The starting design was a 112-residue nanobody against the transcription termination/antitermination protein NusG from a Planctomycetota bacterium.

Target sequence: MPLSWYFLRVQVGREERIRKSLVARVKQSGLDERVAQVIVPTEEVAEVREGKRRIRKRKLYPGYLMMQADLSDEVWFTLRETPGFGDFVGARSAPTPMSDEEVENVLGRMRASKDQPKMSVQFQKGDRVKIKQGPFENMDGVVEEVHPEKGTLEVAVTIFGRSTPVSLGYWEVESI

Starting nanobody: EVQLVESGGGLVQAGGSLRLSCVASGIIISLHVMAWYRQPPGNERDWVATILLSFTDYADSVKGRFTVSRDNAKNTLYLQMNSLEPEDTATYYCWDAYNEIWGQGTLVTVSS

In silico complex, binder last:
Amino acid sequence: MPLSWYFLRVQVGREERIRKSLVARVKQSGLDERVAQVIVPTEEVAEVREGKRRIRKRKLYPGYLMMQADLSDEVWFTLRETPGFGDFVGARSAPTPMSDEEVENVLGRMRASKDQPKMSVQFQKGDRVKIKQGPFENMDGVVEEVHPEKGTLEVAVTIFGRSTPVSLGYWEVESI
Amino acid sequence: EVQLVESGGGLVQAGGSLRLSCVASGIIISLHVMAWYRQPPGNERDWVATILLSFTDYADSVKGRFTVSRDNAKNTLYLQMNSLEPEDTATYYCWDAYNEIWGQGTLVTVSS
């Protein structure tokens, strides 16, 4: 049977740990030829931390893994015993494979992010922040506008009894 | 500017229908896990529905009555709500699990 890609529901926050456990269980059960890959879908993103642009990996689908497999009852039975495994995503009686278009879109996005990481969303309008440095240090404010390409934001701060917009870098604030 | 904006809420009689929209701007949501949550008056936010590509999942209390969908060309998430009950009264929020951002919410009131 040709291999197909499936989404697996797993416990959020434990994706890599469960991925490793699933791979180990496949190997121990002699199912290596039926399960080609188990991955945590991620992309590389840029963010501004402490005034510096940093690249980090971000999970595309928190709480989900992708598995390339010839899925049979034997494979399913073996994997469901893994702690933190939820189930395959799909119809009640049988997992539904991802379409070829869906697979291409996800894998393509993962590859493209390594070449040209996009800025992550670090702040949105309405976020409450504390100013960490500069003339407004220790004041609280509310984000009014965000400029992710420059890593800056406009924060409404009460100064002398009135709300005043202040332009700040991401490194000058922290979320409350 | 990055935001999610919900609309389509309002007052409706029990048994009625509403369609909520969540328009994303400044981000593309087509490949993200997106969700609807609701907050009944005086209570915590409850999960309602999730969409991941073509796959959907629902809270037991809304299965068969609510349908989540998305229009990638319009960068918009929808929640079709049918057979509404007074217990569905809440502020409904759109959530982008990838970016971890919320919309501002839209109020739905279901009267007897």

All structures and binding outcomes here were predicted computationally, and none was measured. Numbering is sequential along each chain, not by an antibody scheme.

The nanobody's CDR2 lay over the target's aromatic F7, Y61 and Y64, with binder S54 hydrogen-bonded to target E102 and binder D57 salt-bridged to target R9. CDR1 reached target Y61, N105 and R109. From CDR3, Y98 lay along target R58, K59 and L60 and hydrogen-bonded to E43.

## Variant 1: L31K + L52I

The calculation strongly favored L31K + L52I, which became the current lead. In CDR1, L31 had packed against target N105 and R109 and made a backbone hydrogen bond to Y61, whereas K31 only grazed Y61 and R109. In CDR2, I52 kept leucine's aromatic partners, target F7, Y61 and Y64.

The binder's N-terminus gained contacts with target E145, V146 and P148, while binder H32 lost its hydrogen bond to target R109. Isoleucine may have fitted the aromatic patch better, but the contacts did not clearly explain so large a gain, and neither change was tested alone.

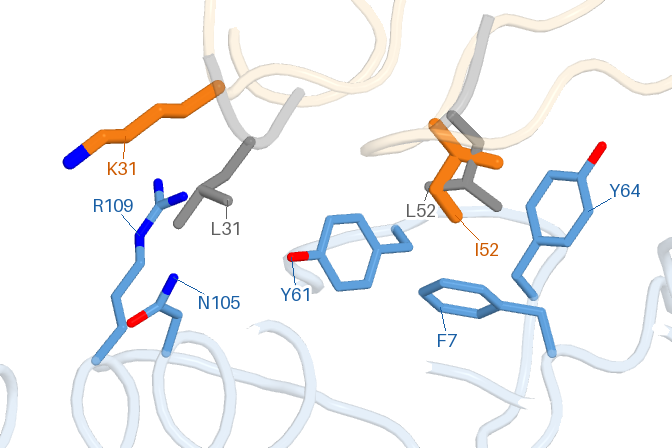
L52I and L31K, with old side chains in gray, new ones in orange, and target F7, Y61, Y64, N105 and R109 in blue. The close-ups each come from a single predicted structure, whose polar contacts are dashed; the text follows the consensus of the predictions, so the two can differ.

## Variant 2: A97G

With A97G the modelled interface improved, and the change was carried forward. This CDR3 alanine had rested against target P62, which glycine hardly reached, and the N-terminal contacts just gained disappeared. Lost contacts do not explain an improvement, though removing the methyl group may have relieved crowding or freed the backbone.

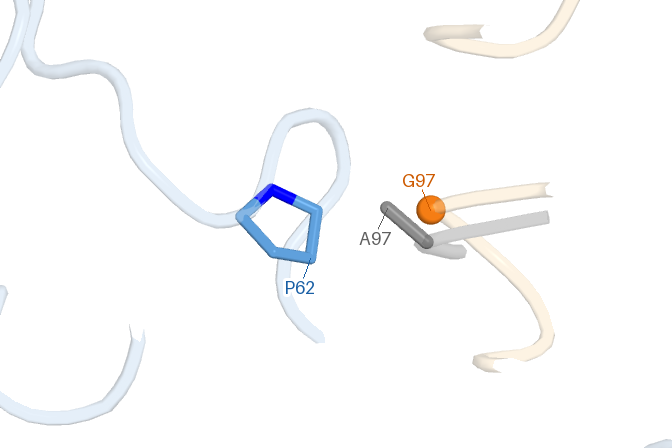
A97G beside target P62.

## Variant 3: V33G + F55H + N99Q

V33G + F55H + N99Q was more likely to bind, by the model, and became the current lead. In CDR2, H55 kept phenylalanine's packing on target F7, T96 and M98, gave up V89 and added a hydrogen bond to E102. A polar ring plausibly suited this border between hydrophobic surface and a carboxylate.

G33 in CDR1 and Q99 in CDR3 only brushed target Y61 and V121, respectively, where their predecessors had packed. Binder D57 gained contact with target V89, and binder W95 with target P62. The credit could not be divided among the three changes.

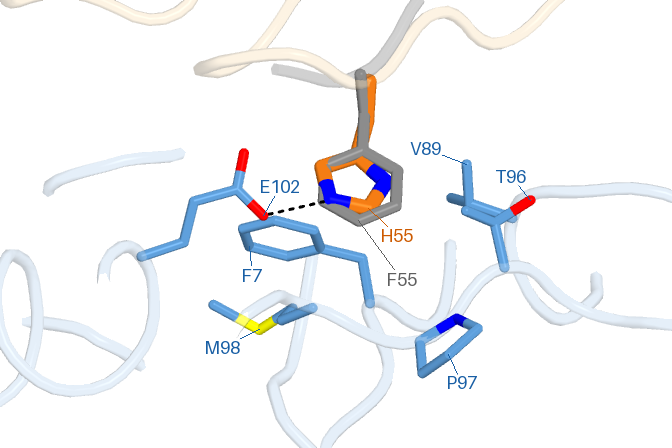
F55H among target F7, V89, T96, M98 and E102.

## Variant 4: K31F + D57E + Y98L

K31F + D57E + Y98L was strongly disfavored by the calculation. L98 still lay against target R58 and L60 but lost tyrosine's hydrogen bonds to E43 and R58. The longer E57 kept the salt bridge to target R9 and the hydrogen bond to Y64, yet stopped packing on R9 and V89. F31 made a backbone hydrogen bond to target Y61, replacing the one K31 by then had to target R109. The pose shifted too, so the cause may have been shared.

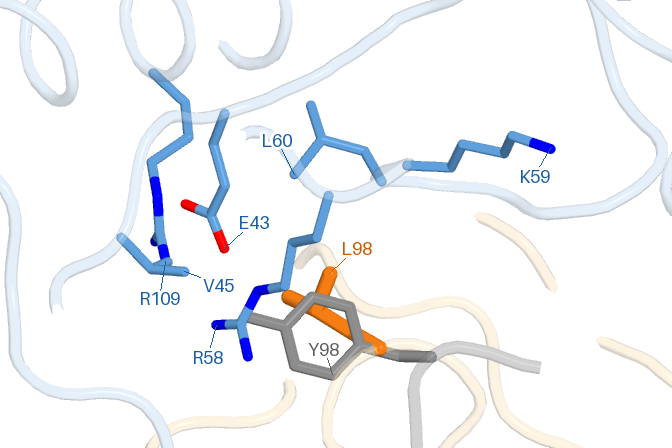
Y98L with target E43, R58, K59 and L60.

## Variant 5: K31L + H55F + Y98N

The modelled interface deteriorated sharply with K31L + H55F + Y98N. F55 regained target V89 but could not hydrogen-bond to E102. N98 hydrogen-bonded to target E43, R58 and R109 without the packing of tyrosine's ring, and L31 added contact with target N105. Binder T50 lost its hydrogen bond to target Y64. These losses apparently outweighed even a new salt bridge from binder E100 to target R56.

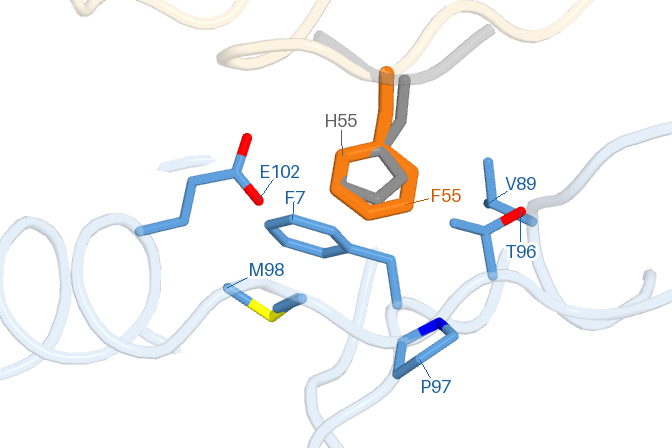
H55F near target F7, V89, T96, M98 and E102.

## Variant 6: H55N + D57P + G97R

By the model, H55N + D57P + G97R was far less likely to bind. No reliable pose emerged, so new contacts could not be read. Chemically, proline could not replace D57's salt bridge to target R9, asparagine lacked the ring that had met target F7, and arginine may have been too bulky beside target P62.

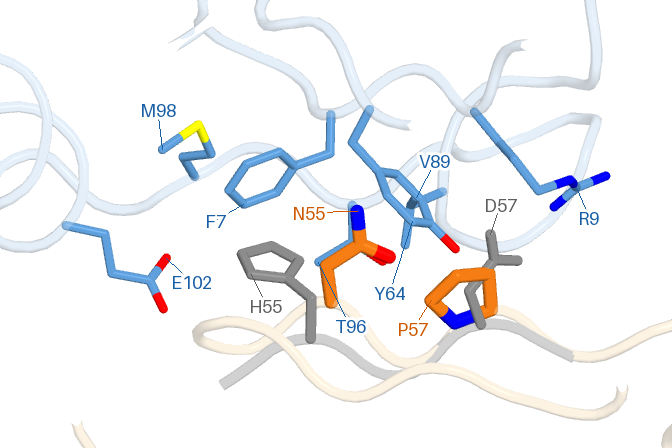
H55N and D57P laid onto the current lead's pose, with target F7, R9, Y64 and E102.

## Variant 7: G33I + D57W + Y98D

The calculation disfavored G33I + D57W + Y98D. In a shifted pose, I33 packed on target Y61, P62 and Y64, where glycine had offered little. W57 lay against target F7, R9 and Y64 but gave up aspartate's salt bridge and hydrogen bond. D98 paired with target R109 while placing a negative charge near E43, tyrosine's former partner. The added hydrophobic contact probably did not make up for poorer charge matching.

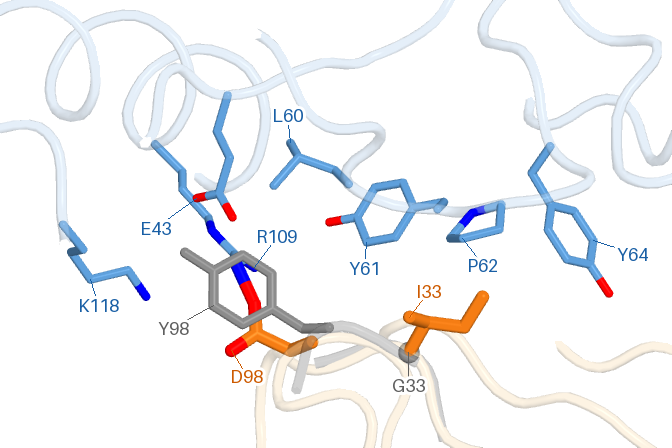
Y98D and G33I, with the old binder laid onto the new pose, near target E43, Y61, P62, Y64 and R109.

## Variant 8: G26L

G26L left the modelled interface essentially unchanged and was not kept. This CDR1 glycine had only skimmed target Q124, and leucine found no consistent partner, suggesting a position at the margin of the site.

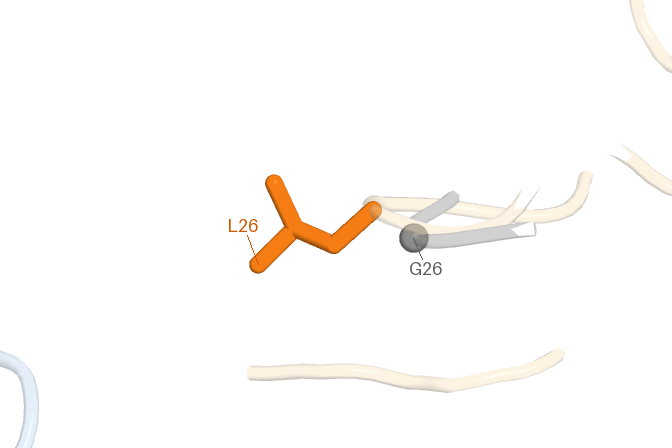
G26L, with the old binder laid onto the new pose and no target residue close enough to draw.

## Variant 9: T50W + S54N + Y98Q

T50W + S54N + Y98Q was heavily disfavored by the calculation, which could not place the binder with confidence. All three original residues had made hydrogen bonds: T50 to target Y64, S54 to target E102, and Y98 to target E43. Larger side chains at the two CDR2 positions may have disrupted those close fits, but no single cause could be assigned.

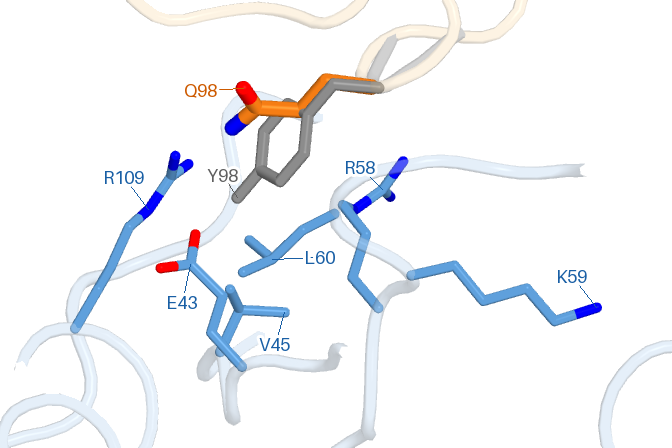
Y98Q laid onto the current lead's pose, beside target E43, R58 and L60.

## Variant 10: D57S

D57S alone made the nanobody less likely to bind, by the model. Aspartate had supplied a salt bridge to target R9, a hydrogen bond to Y64 and packing on V89. The shorter, neutral serine made only glancing contact with Y64 and V89. This was the cleanest evidence that a carboxylate facing target R9 helped.

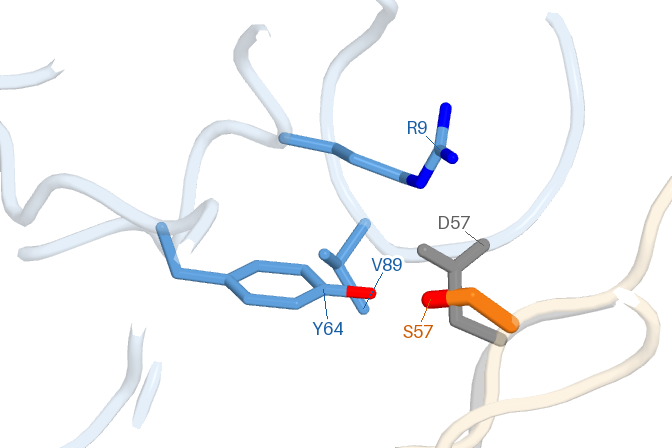
D57S with target R9, Y64 and V89.

## Variant 11: T50I + D57N + Y98L

With T50I + D57N + Y98L, the modelled interface deteriorated greatly, and no dependable pose was found. The changes removed the hydroxyls available to target Y64 and E43, along with the charge facing target R9. Losing these polar groups together was a likely explanation.

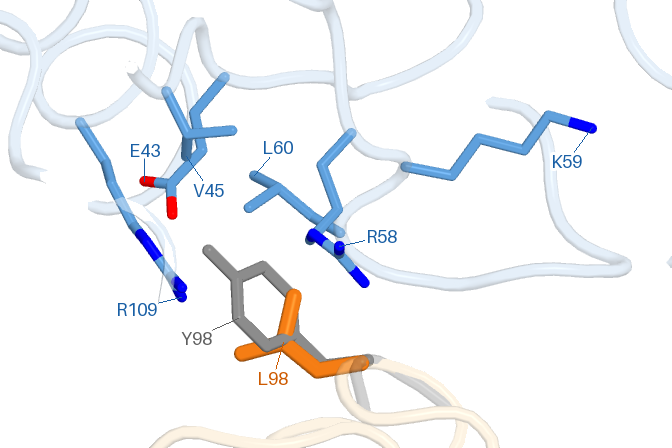
Y98L laid onto the current lead's pose, near target E43, R58 and L60.

## Variant 12: H55L + D57F + Y98W

The calculation strongly disfavored H55L + D57F + Y98W. All three new side chains found target surface: L55 on F7 and E102, F57 on F7 and Y64, and W98 on R58 and L60. However, their predecessors' hydrogen bonds and salt bridge were gone. The pose shifted, and binder S54 lost its backbone hydrogen bond to target E102. Hydrophobic packing seemed a poor substitute for polar pairing here.

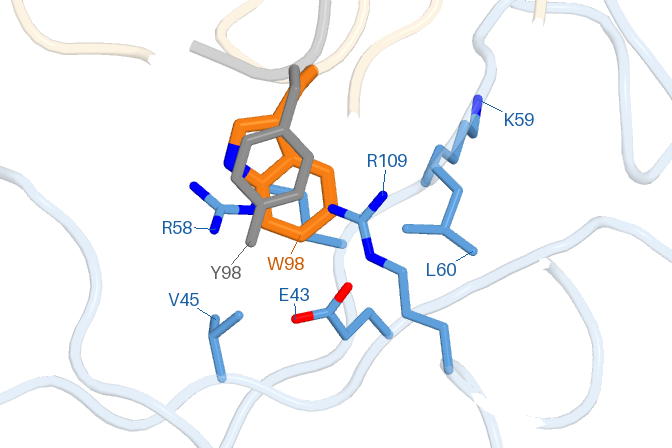
Y98W beside target E43, R58, K59 and L60.

## Variant 13: I52A + L53Y

I52A + L53Y made binding much less likely, by the model, and left the pose uncertain. In the current lead, I52 had covered target F7, Y61 and Y64, while its CDR2 neighbor L53 met target F7 and E102. Alanine may have left a gap over the aromatic rings, and tyrosine may have needed more room than leucine.

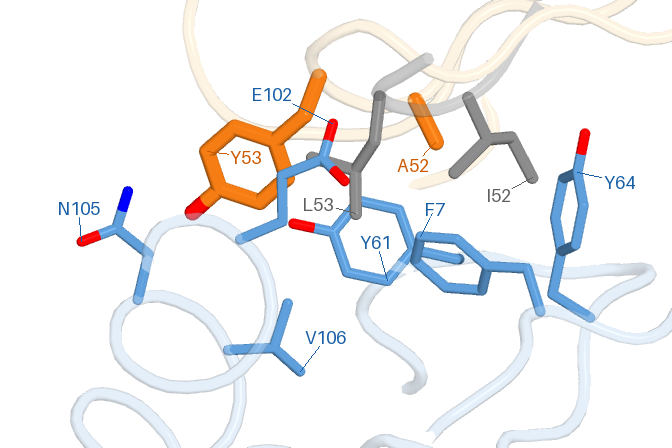
L53Y and I52A laid onto the current lead's pose, among target F7, Y61, Y64 and E102.

## Variant 14: K31E + Y98N + Q99R

K31E + Y98N + Q99R was neither favored nor disfavored by the calculation, so the current lead stayed. E31 kept the backbone hydrogen bond to target R109 despite the charge reversal. N98 lost tyrosine's packing but hydrogen-bonded to target E43 and the K59 backbone. R99 put a positive charge near target R58, which glutamine had scarcely contacted. Tyrosine was therefore replaceable in this combination, suggesting that Y98N alone did not account for variant 5.

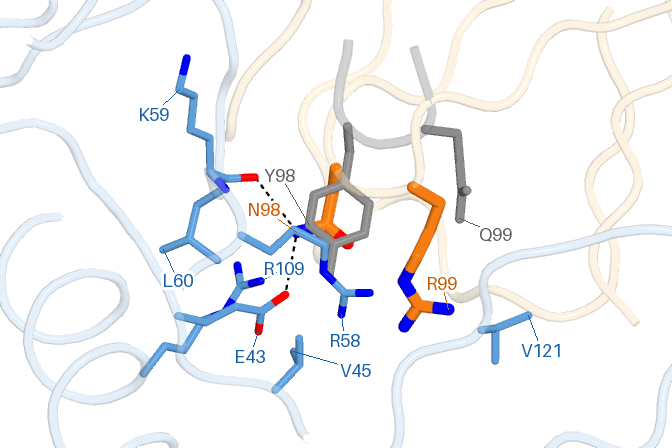
Y98N and Q99R with target E43, R58, K59 and V121.

## Variant 15: G97V

G97V caused a large deterioration in the modelled interface. Valine packed on target Y61 and P62, where glycine had made almost no contact, but binder W95 lost its own contact with P62. Since glycine had also been favored over alanine, this position probably had little room for a side chain or needed glycine's backbone freedom.

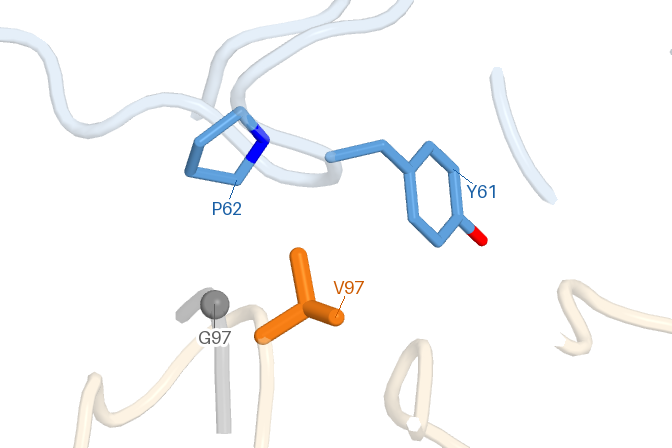
G97V against target Y61 and P62.

## The resulting design

The best design was variant 3, carrying L31K + V33G + L52I + F55H + A97G + N99Q. The calculation strongly favored it over the start and predicted its interface with confidence.

Final sequence: EVQLVESGGGLVQAGGSLRLSCVASGIIISKHGMAWYRQPPGNERDWVATIILSHTDYADSVKGRFTVSRDNAKNTLYLQMNSLEPEDTATYYCWDGYQEIWGQGTLVTVSS

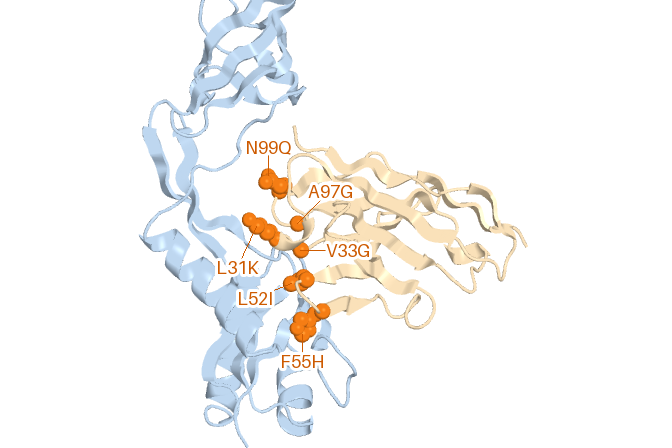
The whole final complex, with the target in pale blue, the binder in pale orange and side chains that differ from the start as orange spheres.

## What the predictions favored

CDR2 carried most of the modelled interface. The predictions favored aliphatic I52 and L53 over the target's aromatic patch, surrounded by polar partners: T50 for target Y64, S54 and H55 for target E102, and D57 for target R9. Of these, only D57 was tested alone, and every variant replacing it was disfavored.

In CDR3, glycine was preferred at 97, beside target P62. Tyrosine at 98 combined packing with a hydrogen bond to target E43, and asparagine, which kept that bond, was tolerated in one combination. Binder position 31 accommodated either charge, and leucine at 26 added nothing.

The predictions argued against adding bulk at 97, removing the charge at 57, or trading several polar contacts for hydrophobic ones. More tentatively, they also argued against an acidic side chain next to target E43.